User: The target is shikimate kinase from Gemmatimonadota: MPRKIWLVGLSGSGKSTVGPILARRLGYRFVDLDREIEARAGESISRMFRRRGEGEFRRLEAAAAARAARKKNVVVATGGGWMARRDIDRTSGGRVRVWLRVRPETAIHRLSREGAGARPLLAGPDPADALATLLAAREAAYAEAEVVLETDGREPEDVVEVALRSLRHFAAGRQGGREGPTDGRTEGQQEN
The starting minibinder is: MTKLEELFFKVMYDLHSDITYEELKEFSKLSKTKEFKKAVKKYIKEVKFYSKIAKKALKKFLK

Structure prediction before any mutation:
Amino acid sequence: MPRKIWLVGLSGSGKSTVGPILARRLGYRFVDLDREIEARAGESISRMFRRRGEGEFRRLEAAAAARAARKKNVVVATGGGWMARRDIDRTSGGRVRVWLRVRPETAIHRLSREGAGARPLLAGPDPADALATLLAAREAAYAEAEVVLETDGREPEDVVEVALRSLRHFAAGRQGGREGPTDGRTEGQQEN
Amino acid sequence: MTKLEELFFKVMYDLHSDITYEELKEFSKLSKTKEFKKAVKKYIKEVKFYSKIAKKALKKFLK
């Protein structure tokens, strides 16, 4: 089982719901990077960005990520823009990134649930299409995650069960299929 | 920071859970302006932290 699990994805993908449940099931700590940044800044990320600029926000974000990376047995919820970064800090090596995928059209529907034109948001060049284009740019970076979980319409507990299976499978494949808990005693389970 | 920049930031840094439907409508109107297209061009040139893929997607707003 990976010791450092980093959840990536859009808001509404369930990082703050799935993350604590997954951490509890593993006996791991849970860290929310956005909450850490806001706590240290004394203000919201939106206000901090407006008042202090992108460079200062990025320094605070990198510092929070570095602090989280020093923790053992941790589930970390990242900000939605984390994986879009060109300069992701690699000192947190040994982490497994889990993309909690929510489709952009589902996220946009959530924002526009009162709007009469919700369906046009998914068709052609309108305001929602512009928003979907921005969101899709971040999803391209998320696709580099080692584990991808579809979350649309799933209960958090179901997502956690799938996450546990996927993370076990990833760890077994990385270790050659019989390493650690899967040595000779479990060879029949892993050799297939 | 202008209202345009604030809305752009909310969308780009996954703060859309704080964005209201009325703000989304305002963003939609602003996204059609010459001022928005200028801001996107400037942001693409100046932003240090975005991948090539993310920058490519932003360029779709210039057409």
What is the site like?

Advisor: The target offers a helical stretch from I45 to R58, loops around S11 and G81, and another helical surface from D129 to E144, mixing hydrophobic and charged side chains. Every structure and outcome here is predicted, and none comes from a binding measurement. The starting binder has no reliable placement on the target.

User: What do the binder substitutions S17E, S28N and A57I do together?

Advisor: The variant ranks better and becomes the best design so far. It now has a defined position: loop residue E17 hydrogen-bonds to target S46, N28 in helix 2 bonds to the backbone of target A130, and I57 in helix 4 rests against target T133, A136 and A137. This comparison cannot divide the credit.

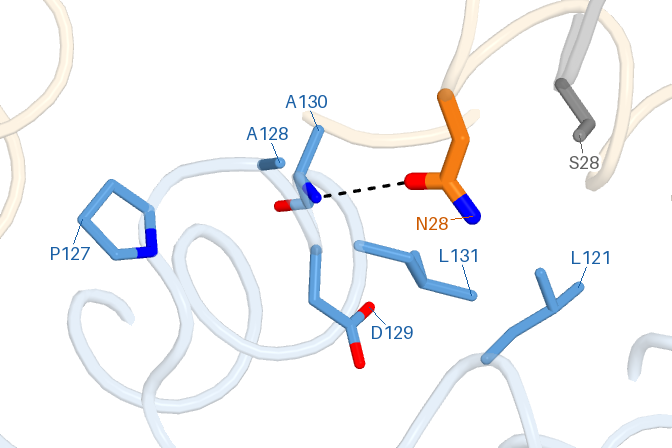
S28N near target D129, A130 and L131, with the old side chain gray, the new one orange and target residues blue. Only one of the repeated predictions is pictured each time, with dashes for its possible hydrogen bonds; a bond that most other predictions lack is treated as absent in the text.

User: What about adding M12I, L24R and F36Y?

Advisor: That ranks far worse, and the placement becomes uncertain. M12 in helix 1 lies against target L134 and L24 in helix 2 against target L131, while F36 in helix 3 has no lasting contact. A charged arginine may suit that hydrophobic patch poorly, but no substitution is isolated.

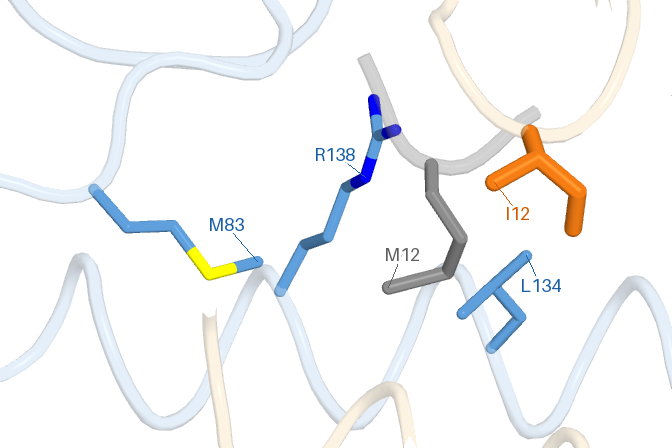
M12I with target M83, L134 and R138.

User: And F9Q, E17L and E46Y?

Advisor: By the model, this variant is far less likely to bind. It gives up the helix 1 ring that meets target I45, F49 and F57, the loop's hydrogen bond to target S46, and a helix 3 salt bridge to target R58. Any of these losses could explain its unsettled position.

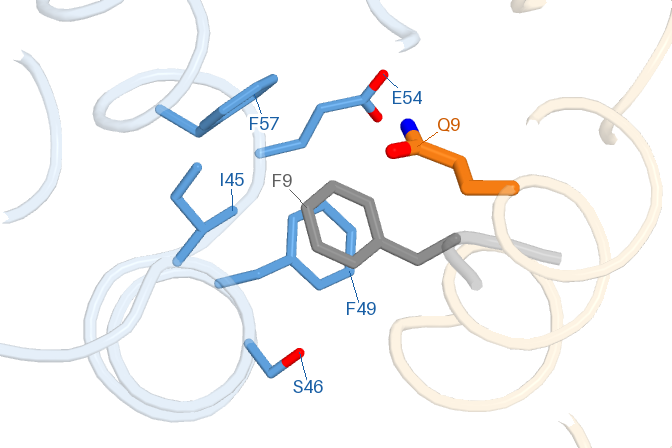
F9Q, overlaid on the earlier pose, with target I45, F49 and F57.

User: How does V47N fare, in helix 3?

Advisor: It ranks worse, with no dependable placement. Valine only grazes target R58 and R85, so the contacts explain little. Asparagine's weaker preference for helices may contribute.

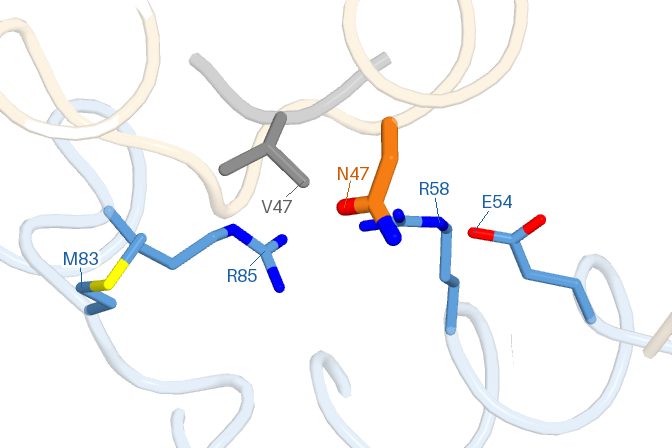
V47N, overlaid on the earlier pose, with target R58 and R85.

User: What happens with D14E, F27Y and K42L?

Advisor: Together they rank far worse, leaving the binding mode unresolved. Loop residue D14 hydrogen-bonds to the backbone of target S11 and pairs with target R138, a geometry that longer glutamate might upset. F27 in helix 2 covers target A130 and L134, and K42 in helix 3 forms a salt bridge with target E54. The effects cannot be separated.

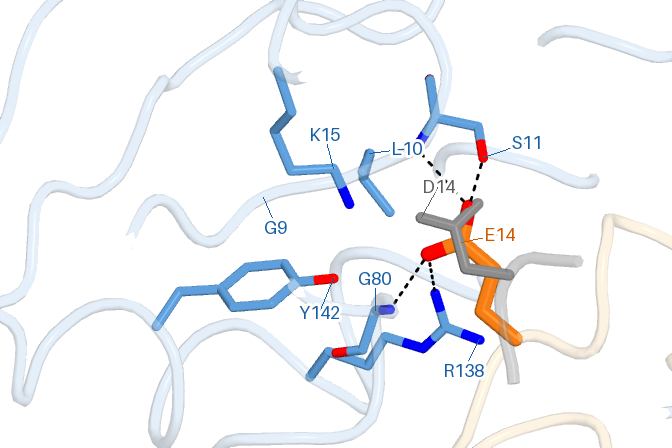
D14E with target S11, G80 and R138.

User: Does Y43M in helix 3 change anything?

Advisor: The model finds it less likely to bind and cannot place it reliably. Tyrosine merely brushes target R58, which leaves the cause unclear.

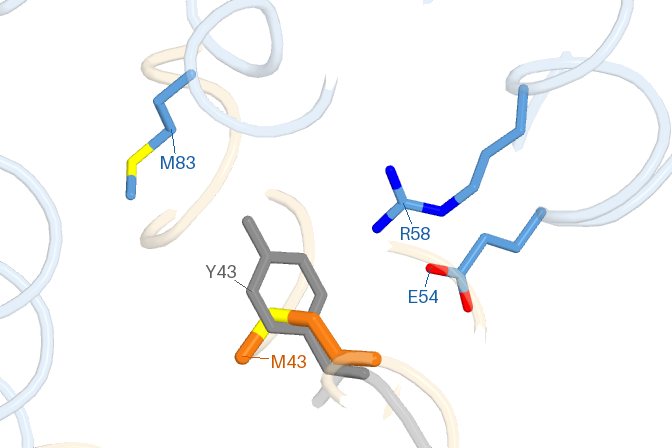
Y43M with target E54, R58 and M83.

User: What about Y13S, in helix 1?

Advisor: Serine ranks worse, and the position becomes doubtful. Tyrosine hydrogen-bonds to target E54 and R58 while nestling against them, F57 and G81. Serine keeps a hydroxyl but probably lacks the reach and surface to do the same.

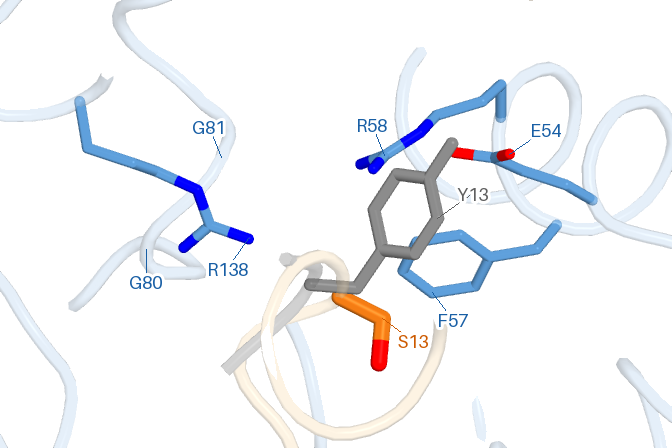
Y13S with target E54, F57, R58 and G81.

User: What if I57A restores the original alanine?

Advisor: The reversal ranks worse and loses the defined placement. This isolates isoleucine's contribution: its larger side chain probably covers target T133, A136 and A137 in a way a methyl group cannot.

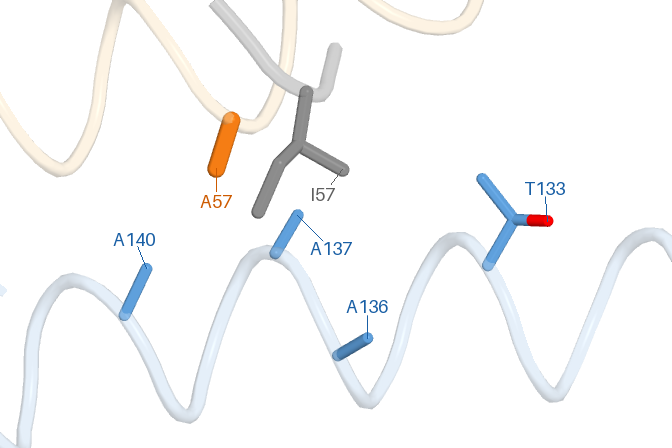
I57A with target T133, A136 and A137.

User: And E6D, in helix 1?

Advisor: Binding is less likely, by the model, and no clear arrangement emerges. E6 forms a salt bridge with target R50. Aspartate keeps the charge, so its shorter reach or poorer fit in a helix may be responsible.

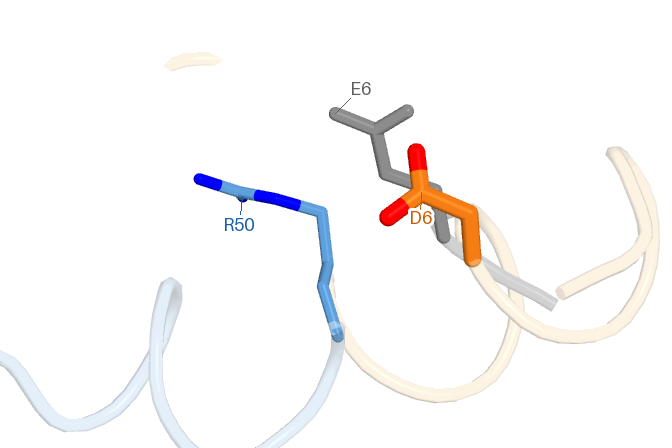
E6D with target R50.

User: How does the loop substitution I19T do?

Advisor: It ranks far worse, with an uncertain position. Isoleucine only skims target L111, S112 and R113, too little to account for so large a drop.

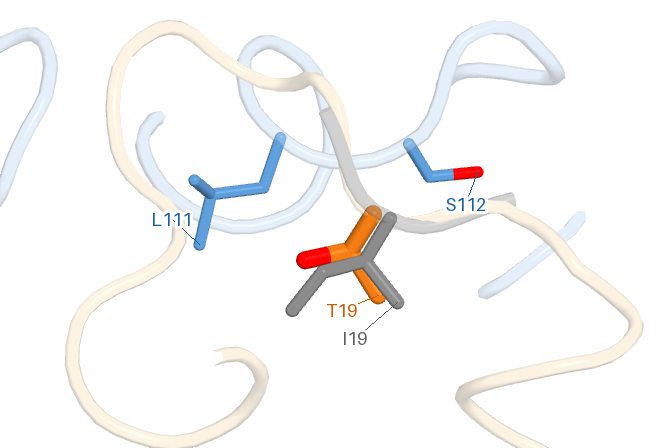
I19T, overlaid on the earlier pose, with target L111 and S112.

User: What does F27W do in helix 2?

Advisor: Tryptophan ranks worse and cannot be placed with confidence. Phenylalanine sits against target A130 and L134, where a larger, more polar ring may fit badly. The earlier variant containing F27Y is consistent with that, though it carries other substitutions.

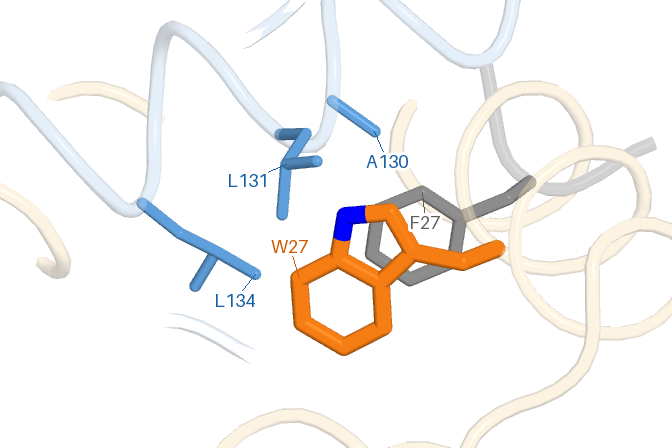
F27W with target A130, L131 and L134.

User: And K52Y, in helix 4?

Advisor: The model makes this far less likely to bind, with no settled placement. Lysine has no persistent target partner, so the contacts offer no explanation.

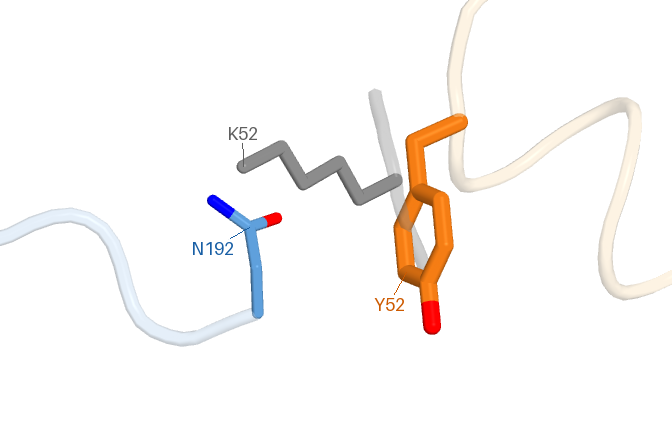
K52Y, overlaid on the earlier pose, with target N192.

User: What about M12L, N28L and F49L together?

Advisor: The combination ranks far worse and has no trustworthy position. Leucine cannot reproduce N28's side-chain hydrogen bond to the backbone of target A130. M12's fit against target L134 may also change, while the binder's loop residue F49 only lightly meets target A84 and R86. None can be blamed individually.

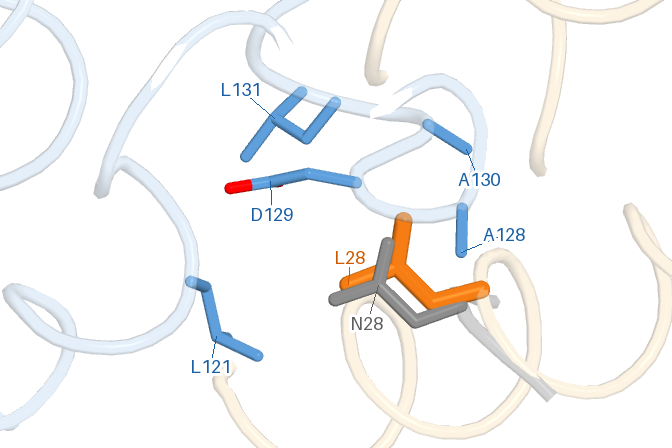
N28L, overlaid on the earlier pose, with target D129, A130 and L131.

User: How does T20H fare, in the loop before helix 2?

Advisor: Histidine ranks far worse, and the placement is again unclear. Threonine's faint contact with target E114 does not explain this. Threonines often cap the start of a helix, so the binder's own shape may be affected.

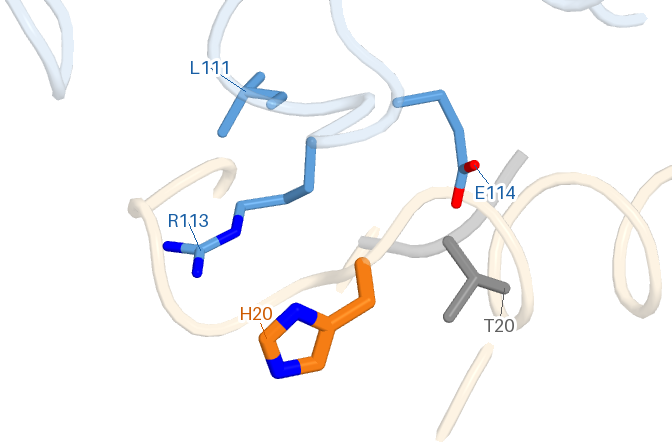
T20H with target L111, R113 and E114.

User: What does K10M do in helix 1?

Advisor: It ranks better and is carried forward in the best design so far. Lysine has no regular partner, whereas methionine lies against target F49 and R50. A flexible, uncharged chain plausibly suits the ring and arginine's hydrocarbon stem. Binder E6 now also rests on target R50 and D14 on target L10, although binder K3 comes near R50's like charge. Binder Y13 loses its hydrogen bond to target R58, and Y50 its contact with target D89.

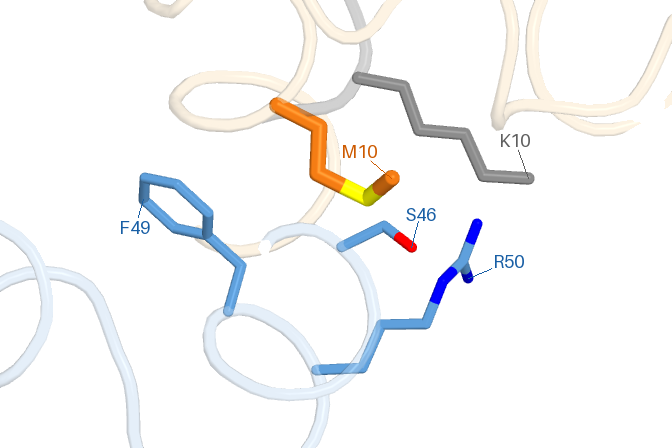
K10M with target S46, F49 and R50.

User: With M10 in place, what about Y13Q?

Advisor: Glutamine ranks worse. It still touches target F49 and F57, but loses the hydrogen bond to target E54 and the packing against E54, R58 and G81. Binder V11 and D14 gain hydrogen bonds to target R138 and S11 respectively, while E17 loses hold of S11. As with serine, the result suggests that tyrosine's long ring and hydroxyl fill this spot more fully.

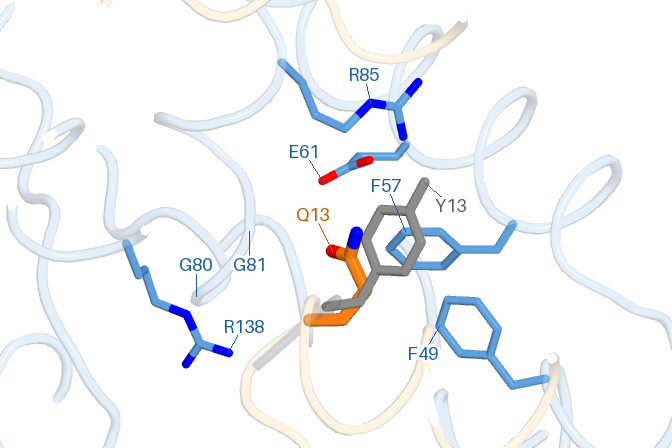
Y13Q with target F49, F57 and G81.

User: And L15Q, in the loop after helix 1?

Advisor: This variant ranks far better and becomes the best design so far. Glutamine keeps leucine's contacts with target I45 and F49 and adds a hydrogen bond to target S46. Its hydrocarbon stem and amide tip appear to suit this boundary between hydrophobic and polar surface. The gain comes despite lost packing between binder D14, E17 and F49 and target G80, S11 and R86, respectively.

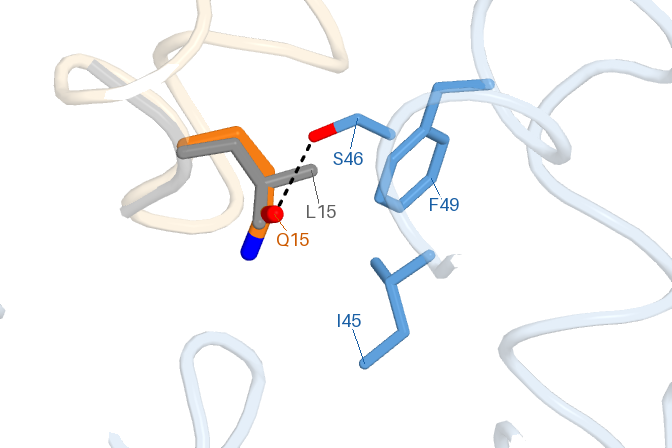
L15Q with target I45, S46 and F49.

User: Which design is best overall?

Advisor: The one carrying K10M, L15Q, S17E, S28N and A57I ranks far better than the start, with a confidently predicted interface.
Its sequence is: MTKLEELFFMVMYDQHEDITYEELKEFNKLSKTKEFKKAVKKYIKEVKFYSKIAKKILKKFLK

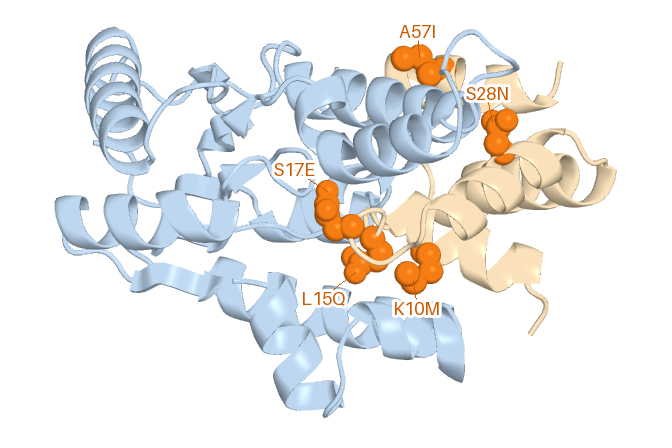
The final complex, with the target pale blue, the binder pale orange and side chains that differ from the start as orange spheres.

User: So what does this target want from a binder?

Advisor: The predictions favor covering both helical surfaces. Around target F49, they favor an uncharged methionine at binder position 10, a tyrosine at 13 that reaches target E54, and a glutamine at 15 that bonds to target S46. Binder F9 adds aromatic packing, and glutamate at 6 pairs with target R50.

Along target A130 to A137, they favor hydrophobic side chains of suitable size, notably phenylalanine at binder position 27 and isoleucine at 57. Binder M12, L24 and N28 also meet this surface, while D14 bonds to the backbone of target S11 and E46 pairs with target R58, though these are changed only in groups. In the final model, binder E17 bonds to target R110 through its backbone, so its side chain's role is uncertain.

The predictions disfavor shrinking binder positions 6, 13 or 57, or enlarging 27. They also favor keeping binder I19, T20, Y43, V47 and K52, whose tested replacements rank worse even though these residues have little or no target contact when tested.